Variants of a minibinder against a methionine synthase activation domain

The target is the vitamin B12 dependent methionine synthase activation domain protein from Oscillospiraceae.

Target sequence: MVYFADITPHYDRSRIFRRLHIQPDTTAYRYAEAAFPALERTARQQLCMTHCYAVEEGAPPMGLPEVDRCRYRITCLSTCSESITKAISQLIDQGDFLEGYLLNDLVNEMLFDGSEQMNRQIAAAMKESNCHLTRRFSPGEQELDLEYQSVLLDAFRGIPSLSHVRLTESYMLYPEKSMLYLFGADCSNPEISVEHDCSKCSNTSCFFRSTEGPAACL

Starting binder sequence: PPKVEPDDFREENAEFLEEAARKTVEEMTLDEAEFVLMLLAFVKKMGAEKSPREERAFQTAKRVVERAR

The predicted pose of the binder on its target:
Amino acid sequence: MVYFADITPHYDRSRIFRRLHIQPDTTAYRYAEAAFPALERTARQQLCMTHCYAVEEGAPPMGLPEVDRCRYRITCLSTCSESITKAISQLIDQGDFLEGYLLNDLVNEMLFDGSEQMNRQIAAAMKESNCHLTRRFSPGEQELDLEYQSVLLDAFRGIPSLSHVRLTESYMLYPEKSMLYLFGADCSNPEISVEHDCSKCSNTSCFFRSTEGPAACL
Amino acid sequence: PPKVEPDDFREENAEFLEEAARKTVEEMTLDEAEFVLMLLAFVKKMGAEKSPREERAFQTAKRVVERAR
Repeated sequence: MVYFADITPHYDRSRIFRRLHIQPDTTAYRYAEAAFPALERTARQQLCMTHCYAVEEGAPPMGLPEVDRCRYRITCLSTCSESITKAISQLIDQGDFLEGYLLNDLVNEMLFDGSEQMNRQIAAAMKESNCHLTRRFSPGEQELDLEYQSVLLDAFRGIPSLSHVRLTESYMLYPEKSMLYLFGADCSNPEISVEHDCSKCSNTSCFFRSTEGPAACL
Repeated sequence: PPKVEPDDFREENAEFLEEAARKTVEEMTLDEAEFVLMLLAFVKKMGAEKSPREERAFQTAKRVVERAR
């Protein structure tokens, strides 16, 4: 079952400037500060972020023991519309590198923040069922080959609002401003040793029920 | 606020730009390359032309960024 999270993303301008090496009391800083309000408006107007996750009970093993032994597999997708990617590329292609890189970092921060807000919602929902999330697993990391992007993306198959999210021939996500990862939800009450006491285990299966996505950004 | 001149901007970043001009594509990080591109976009916006060293750093940075995506 697929759920959509209602997210208002945040960002930290000072952190963006530091990441781009834009130091206070410099010419670059004064210019970046003046340019930023227009870039923020562009991001707000064209971002069209979608944050969603699929909950699967008893999913077929995928070769990841830490997840395969969990009651639930939770596949997460966060994605932005193609229009914001095009806006960033257009700035870069015309030589407006400051504006392009500021907008790129702003969008990355908003996407990451939205993903983290969704992860906290998932953790809270799972805790109501006496389940706890594993660490996050992303394709292309140590124990999950990049080809697993196709396995994870398949959890969102047949959802019209997500039909634009695809993989390239090299298993990279498109649109580029997308994140795809998973958790296991361990319902064995890991704060109590399985060899000692399970008396506090009161399991309920209370999950979010929404499966409709937000309208596509224009 | 004081007017900003191209030479003030260059002076603020002189040590970084000198070091970047000496780097190869293999030595320059993506973060450094992006910063070079941003800094030298300011030179253009101020109506100044890149020096030969700045042009070299610019071309190297472009190659680093293109290799990454």

All structures and outcomes here are computed rather than measured, with each effect judged by comparing predicted interfaces.

1. What happens with tryptophan in place of Phe42, in the binder's second helix? Result: The variant ranks lower than the starting design. Neither can be placed on the target with confidence, so there are no reliable contacts to explain why the larger aromatic ring fares worse. The starting design remains the parent, the best design so far and the one on which the next change is made.

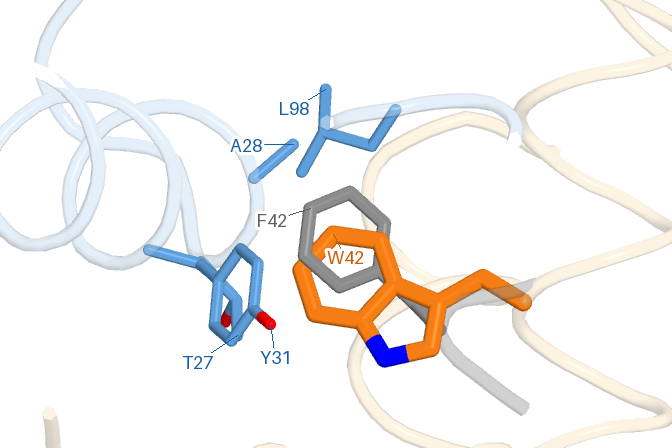
Tryptophan in place of binder Phe42, with the old side chain in gray, the new one in orange, and target residues Thr27, Ala28, Tyr31 and Leu98 in blue. These views use one predicted model apiece and draw its polar contacts as dashes; the text follows the consensus of the predictions, so the two can differ.

2. How does the design fare with arginine in place of Phe35, also in the second helix? Result: The modelled interaction gets stronger. The binder now takes up a definite position, with Arg35 resting against the target's His21. A flexible, water-compatible side chain may suit this spot better than a rigid ring, although there is no trustworthy view of the phenylalanine for comparison. The Arg35 variant becomes the parent.

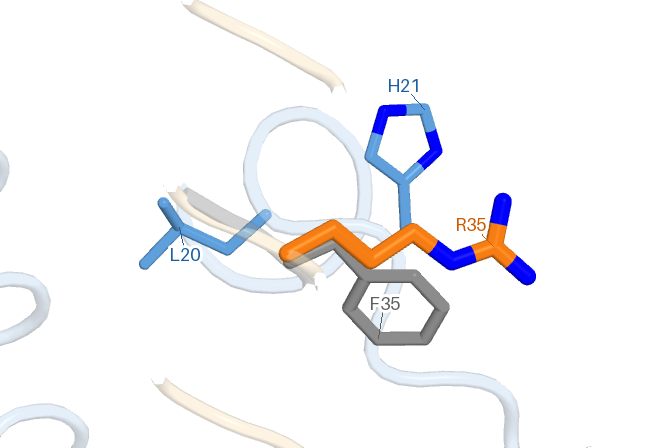
Arginine in place of binder Phe35, beside target Leu20 and His21.

3. What follows from asparagine in place of Glu12, in the first helix, together with valine in place of Lys45, in the second? Result: This variant is expected to be a much weaker binder. In the parent, Glu12 lies against the target's Thr26 and hydrogen bonds to the backbone and side chain of its Thr27, while Lys45 forms salt bridges with the target's Asp96 and Glu99. Both new side chains are shorter and uncharged, and the binder no longer has a dependable placement. This trial cannot tell us which loss matters more, and neither change is kept.

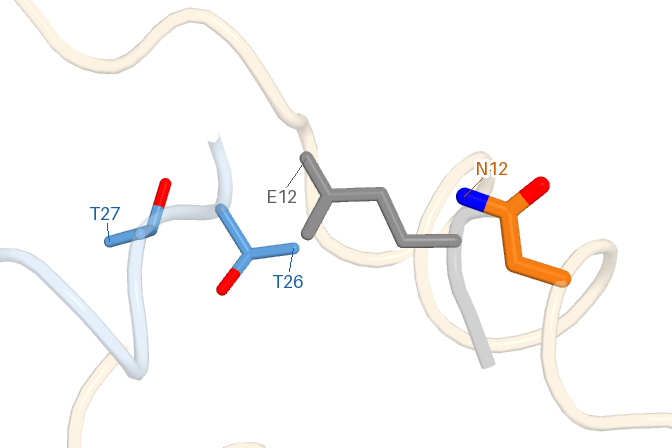
Asparagine in place of binder Glu12, with target Thr26 and Thr27.

4. What does glycine in place of Met38, midway along the second helix, do? Result: The design ranks far lower. Met38 sits among the target's Leu20, Phe97, Leu98 and Tyr101, and without it the arrangement of the complex becomes uncertain. Glycine has no side chain to fill that hydrophobic pocket and also tends to loosen a helix, so both effects may contribute. The parent keeps its methionine.

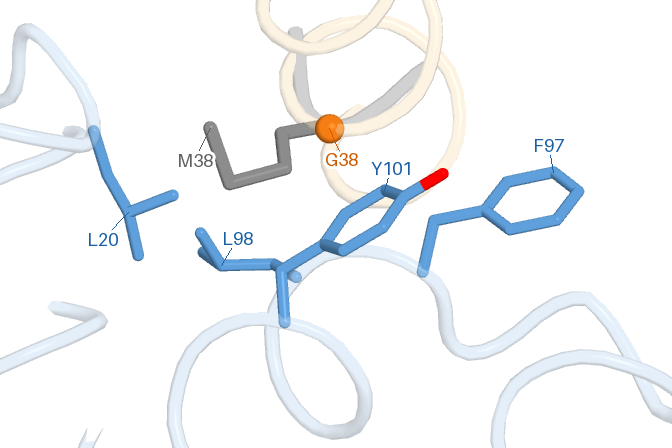
Glycine in place of binder Met38, among target Leu20, Phe97, Leu98 and Tyr101.

5. What if we put arginine in place of Lys45 and, in the third helix, lysine in place of Phe58? Result: The pair is expected to reduce affinity. The parent's Lys45 pairs with the target's Asp96 and Glu99, and its Phe58 leans on the target's Phe97, whereas the variant cannot be positioned reliably. Arginine preserves the positive charge, so trading an aromatic contact for a charged side chain at position 58 is the more natural suspect, but the changes are not tested apart. The parent stands.

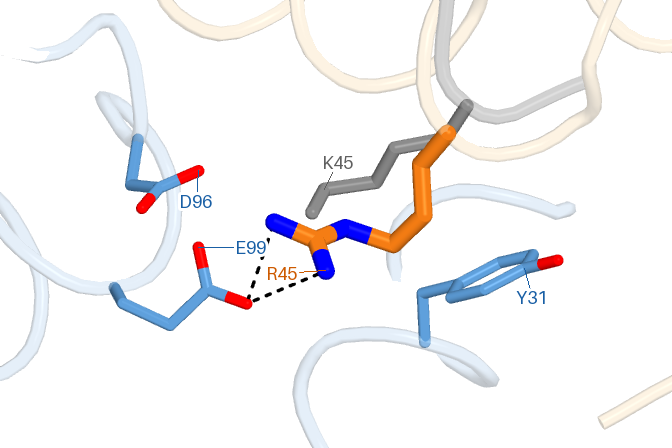
Arginine in place of binder Lys45, with target Tyr31, Asp96 and Glu99.

6. How does the design respond to lysine in place of Glu34 and leucine in place of Arg35, neighbours in the second helix? Result: The modelled interaction gets much stronger. Lys34 lies against the target's Tyr101, as the glutamate does in the parent. Leu35 only grazes the target's Leu20 and His21, where Arg35 has fuller contact with His21. These contacts do not explain so large a gain. Lysine's long chain and positive charge may suit the tyrosine ring, and leucine is comfortable in a helix, but neither change can take the credit alone. Both are carried forward into the new parent.

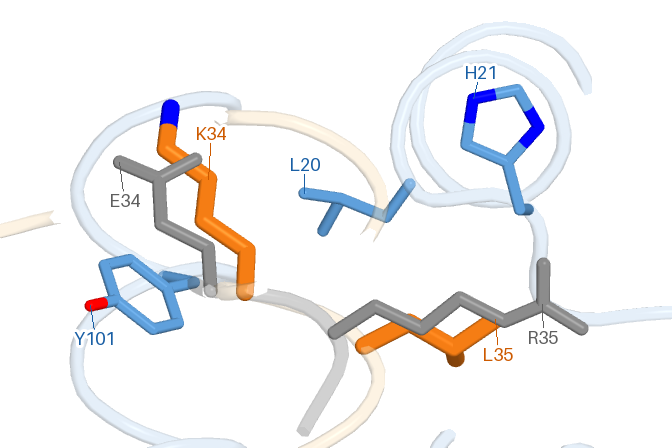
Lysine in place of binder Glu34 and leucine in place of binder Arg35, with target Leu20, His21 and Tyr101.

7. What is the effect of leucine in place of Phe9, in the first helix? Result: The variant ranks about level with the parent. Phe9 rests on the target's Thr27, which the smaller leucine only just reaches. Elsewhere, binder Pro2 gains contact with target Ala34, and binder Asp31 loses its hydrogen bond to target His21. These shifts may offset one another, or each may simply matter little. Phe9 stays.

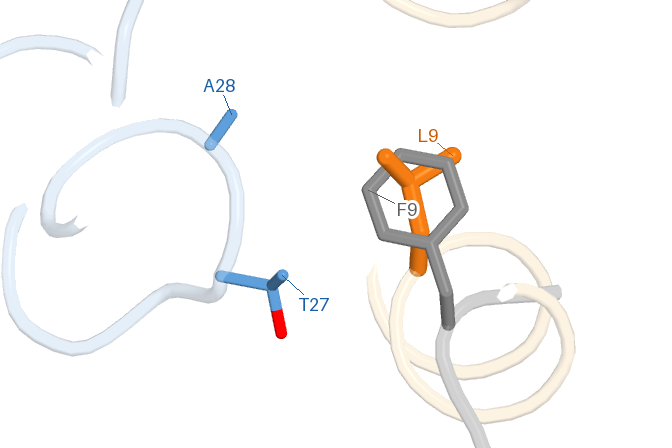
Leucine in place of binder Phe9, near target Thr27 and Ala28.

8. What comes of aspartate in place of Glu26, in a loop, along with aspartate in place of Leu37, in the second helix? Result: The variant is far inferior by the score. Glu26 has no consistent contact with the target, while Leu37 nestles against the target's Phe97 and Tyr101. With both changed, no clear binding position emerges. A carboxylate would be costly to bury against those rings, which makes position 37 the likelier cause, though the loop change cannot be excluded. Both are dropped.

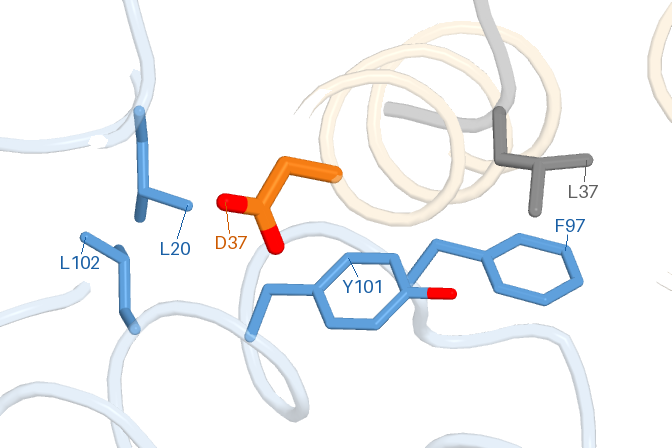
Aspartate in place of binder Leu37, with the variant laid onto the parent's pose beside target Leu20, Phe97, Tyr101 and Leu102.

9. What happens with leucine in place of Phe42, in the second helix? Result: This change is expected to enhance affinity greatly. Leucine meets the same target residues as phenylalanine, namely Ala28, Tyr31 and Leu98, and binder Ala41 now also reaches target Phe97. A plausible reading is that a smaller hydrophobic side chain lets the helix settle closer to the target. That would also fit the lower rank of the bulkier tryptophan in trial 1. The Leu42 variant becomes the parent.

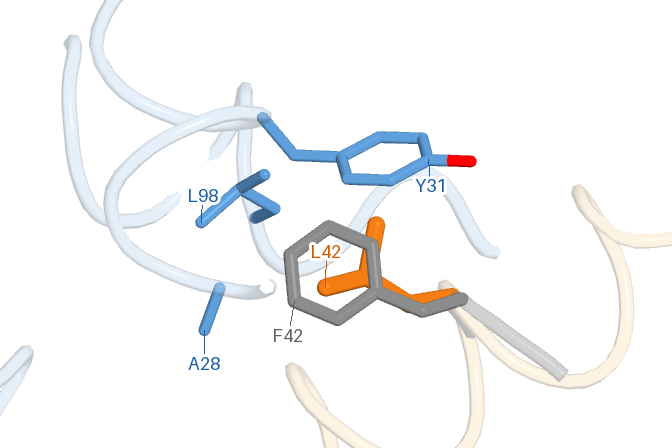
Leucine in place of binder Phe42, with target Ala28, Tyr31 and Leu98.

10. How does histidine in place of Asp31, early in the second helix, compare? Result: The modelled interaction is essentially unchanged. Asp31 both touches the target's His21 and hydrogen bonds to it, and histidine keeps the contact without the bond. That bond therefore seems to add little, perhaps because water can satisfy the same groups. The parent retains Asp31.

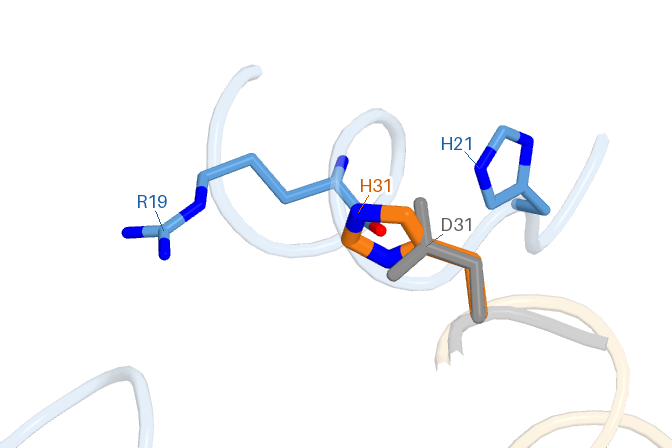
Histidine in place of binder Asp31, near target Arg19 and His21.

11. What about methionine in place of Pro1, in the loop that begins the binder? Result: Predicted affinity stays about the same. Proline lies against the target's Tyr31 and Ala34, while methionine keeps only the tyrosine contact. Chain ends are often mobile, which may be why the exchange makes so little difference. It is not carried forward.

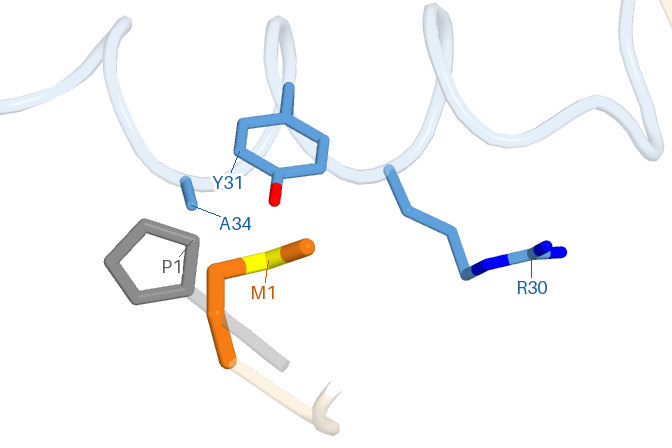
Methionine in place of binder Pro1, with target Arg30, Tyr31 and Ala34.

12. What does valine in place of Lys45, in the second helix, do on its own? Result: Variant and parent are comparable by the score. In this parent, Lys45 forms a salt bridge with the target's Glu99, which valine gives up for a faint contact with the target's Tyr31. Salt bridges near solvent often yield little net benefit, and this one appears dispensable. That turns suspicion toward the Glu12 change in trial 3, although the parent there is a different one. Lys45 is retained.

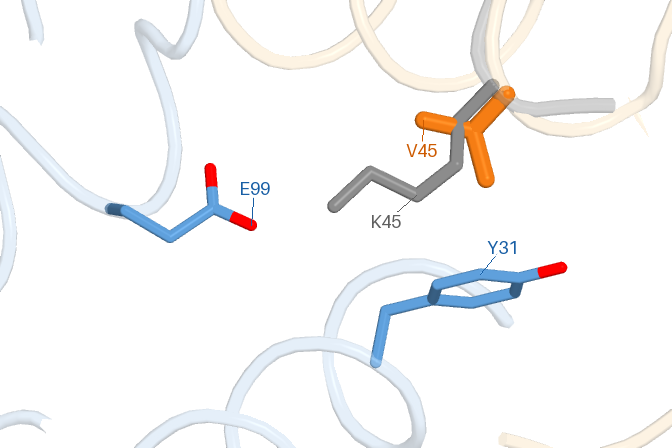
Valine in place of binder Lys45, near target Tyr31 and Glu99.

13. How does the design fare with phenylalanine in place of Met38, in the second helix? Result: It is expected to be a far weaker binder. Met38 here contacts the target's Leu20, Ile22, Phe97, Leu98 and Tyr101. Phenylalanine keeps Ile22 and Leu98 and reaches the target's Leu102, but loses Leu20, Phe97 and Tyr101. The hydrogen bond from binder Asp31 to target His21 also disappears. Hydrophobicity alone seems insufficient, probably because a rigid ring cannot follow the pocket's shape as methionine's flexible chain can. The parent is unchanged.

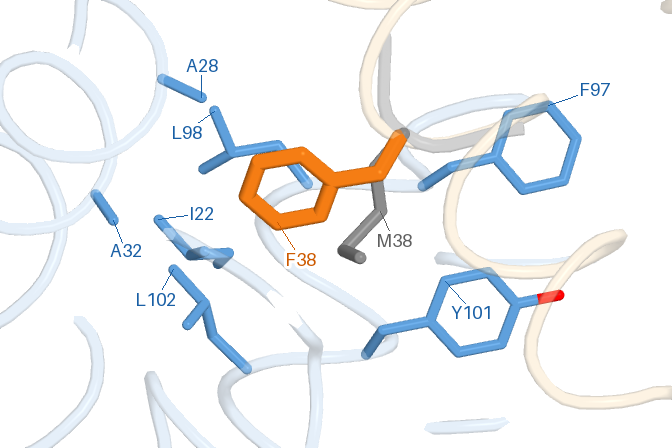
Phenylalanine in place of binder Met38, among target Ile22, Ala28, Ala32, Phe97, Leu98, Tyr101 and Leu102.

14. What does glycine in place of Met38 do in the present parent? Result: The modelled interaction gets weaker. Glycine merely brushes the target's Phe97 and Leu98, leaving the methionine's other contacts unmade. Binder Ala41 and Met46 lose touch with target Phe97 and Tyr31, respectively, and binder Asp31 loses its hydrogen bond to target His21. New contacts from binder Pro2, Glu12 and Leu35 to target Tyr31, Thr27 and His21, in that order, do not make up the difference. The penalty is milder than in trial 4, possibly because the changes adopted since then help hold the binder in place. Met38 stays.

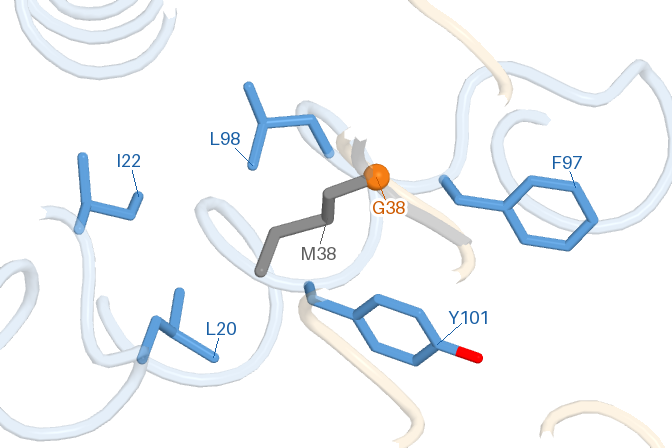
Glycine in place of binder Met38, with target Leu20, Ile22, Phe97, Leu98 and Tyr101.

15. What follows from asparagine in place of Glu12, in the first helix, with isoleucine in place of Val65, in the third? Result: The variant ranks much lower. Asn12 makes no lasting contact with the target, so the glutamate's contact with target Thr26 and its hydrogen bonds to target Thr27 are gone. Ile65, like the valine, only skims the target's Tyr101. The likely cause is that asparagine lacks the reach and charge that suit glutamate to the threonine's backbone and hydroxyl. Trials 3 and 12 point the same way, although Glu12 is never changed alone. Neither change is kept.

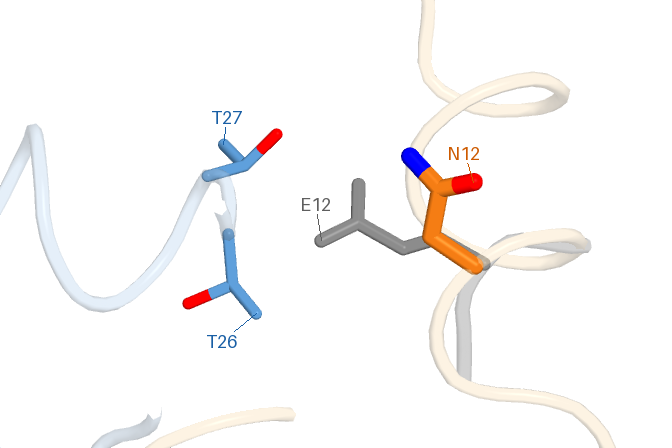
Asparagine in place of binder Glu12, shown with target Thr26 and Thr27.

The best design overall is the one from trial 9. It ranks far higher than the start and has a confidently predicted interface, with lysine in place of Glu34, leucine in place of Phe35 and leucine in place of Phe42.

Final binder sequence: PPKVEPDDFREENAEFLEEAARKTVEEMTLDEAKLVLMLLALVKKMGAEKSPREERAFQTAKRVVERAR

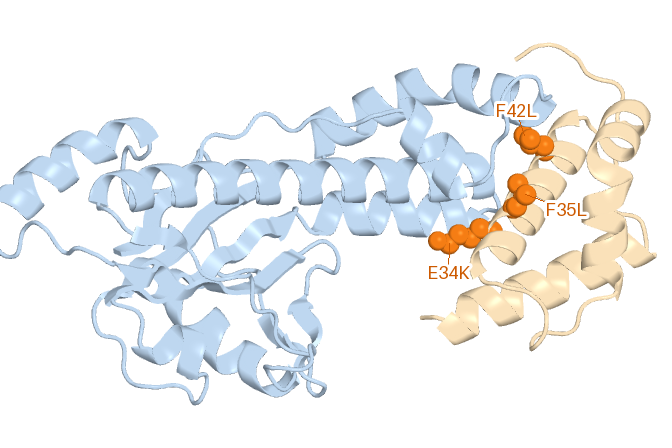
The whole final complex, with the target in pale blue, the binder in pale orange and the side chains that differ from the start as orange spheres.

What, then, does this target want from a binder? The predictions favor a second helix that lays well-fitted hydrophobic side chains across the target's Leu20, Ile22, Ala28, Tyr31, Phe97, Leu98 and Tyr101. That means a flexible methionine at binder position 38, leucine in preference to an aromatic ring at 42, and probably a nonpolar residue such as leucine at 37, with Ala41 and Phe58 adding contact to target Phe97. They also favor Lys34 and Leu35 as a pair and, on the evidence of combined changes, a glutamate at 12 that can hydrogen bond to target Thr27.

Binder positions 1, 9, 31 and 45 each tolerate the single replacement tried, even where a hydrogen bond or salt bridge is lost. The predictions argue against emptying the pocket at 38 or putting phenylalanine into it, against bulky rings at 42 and, less certainly, against a charge at 37 or 58 or a shorter, neutral side chain at 12.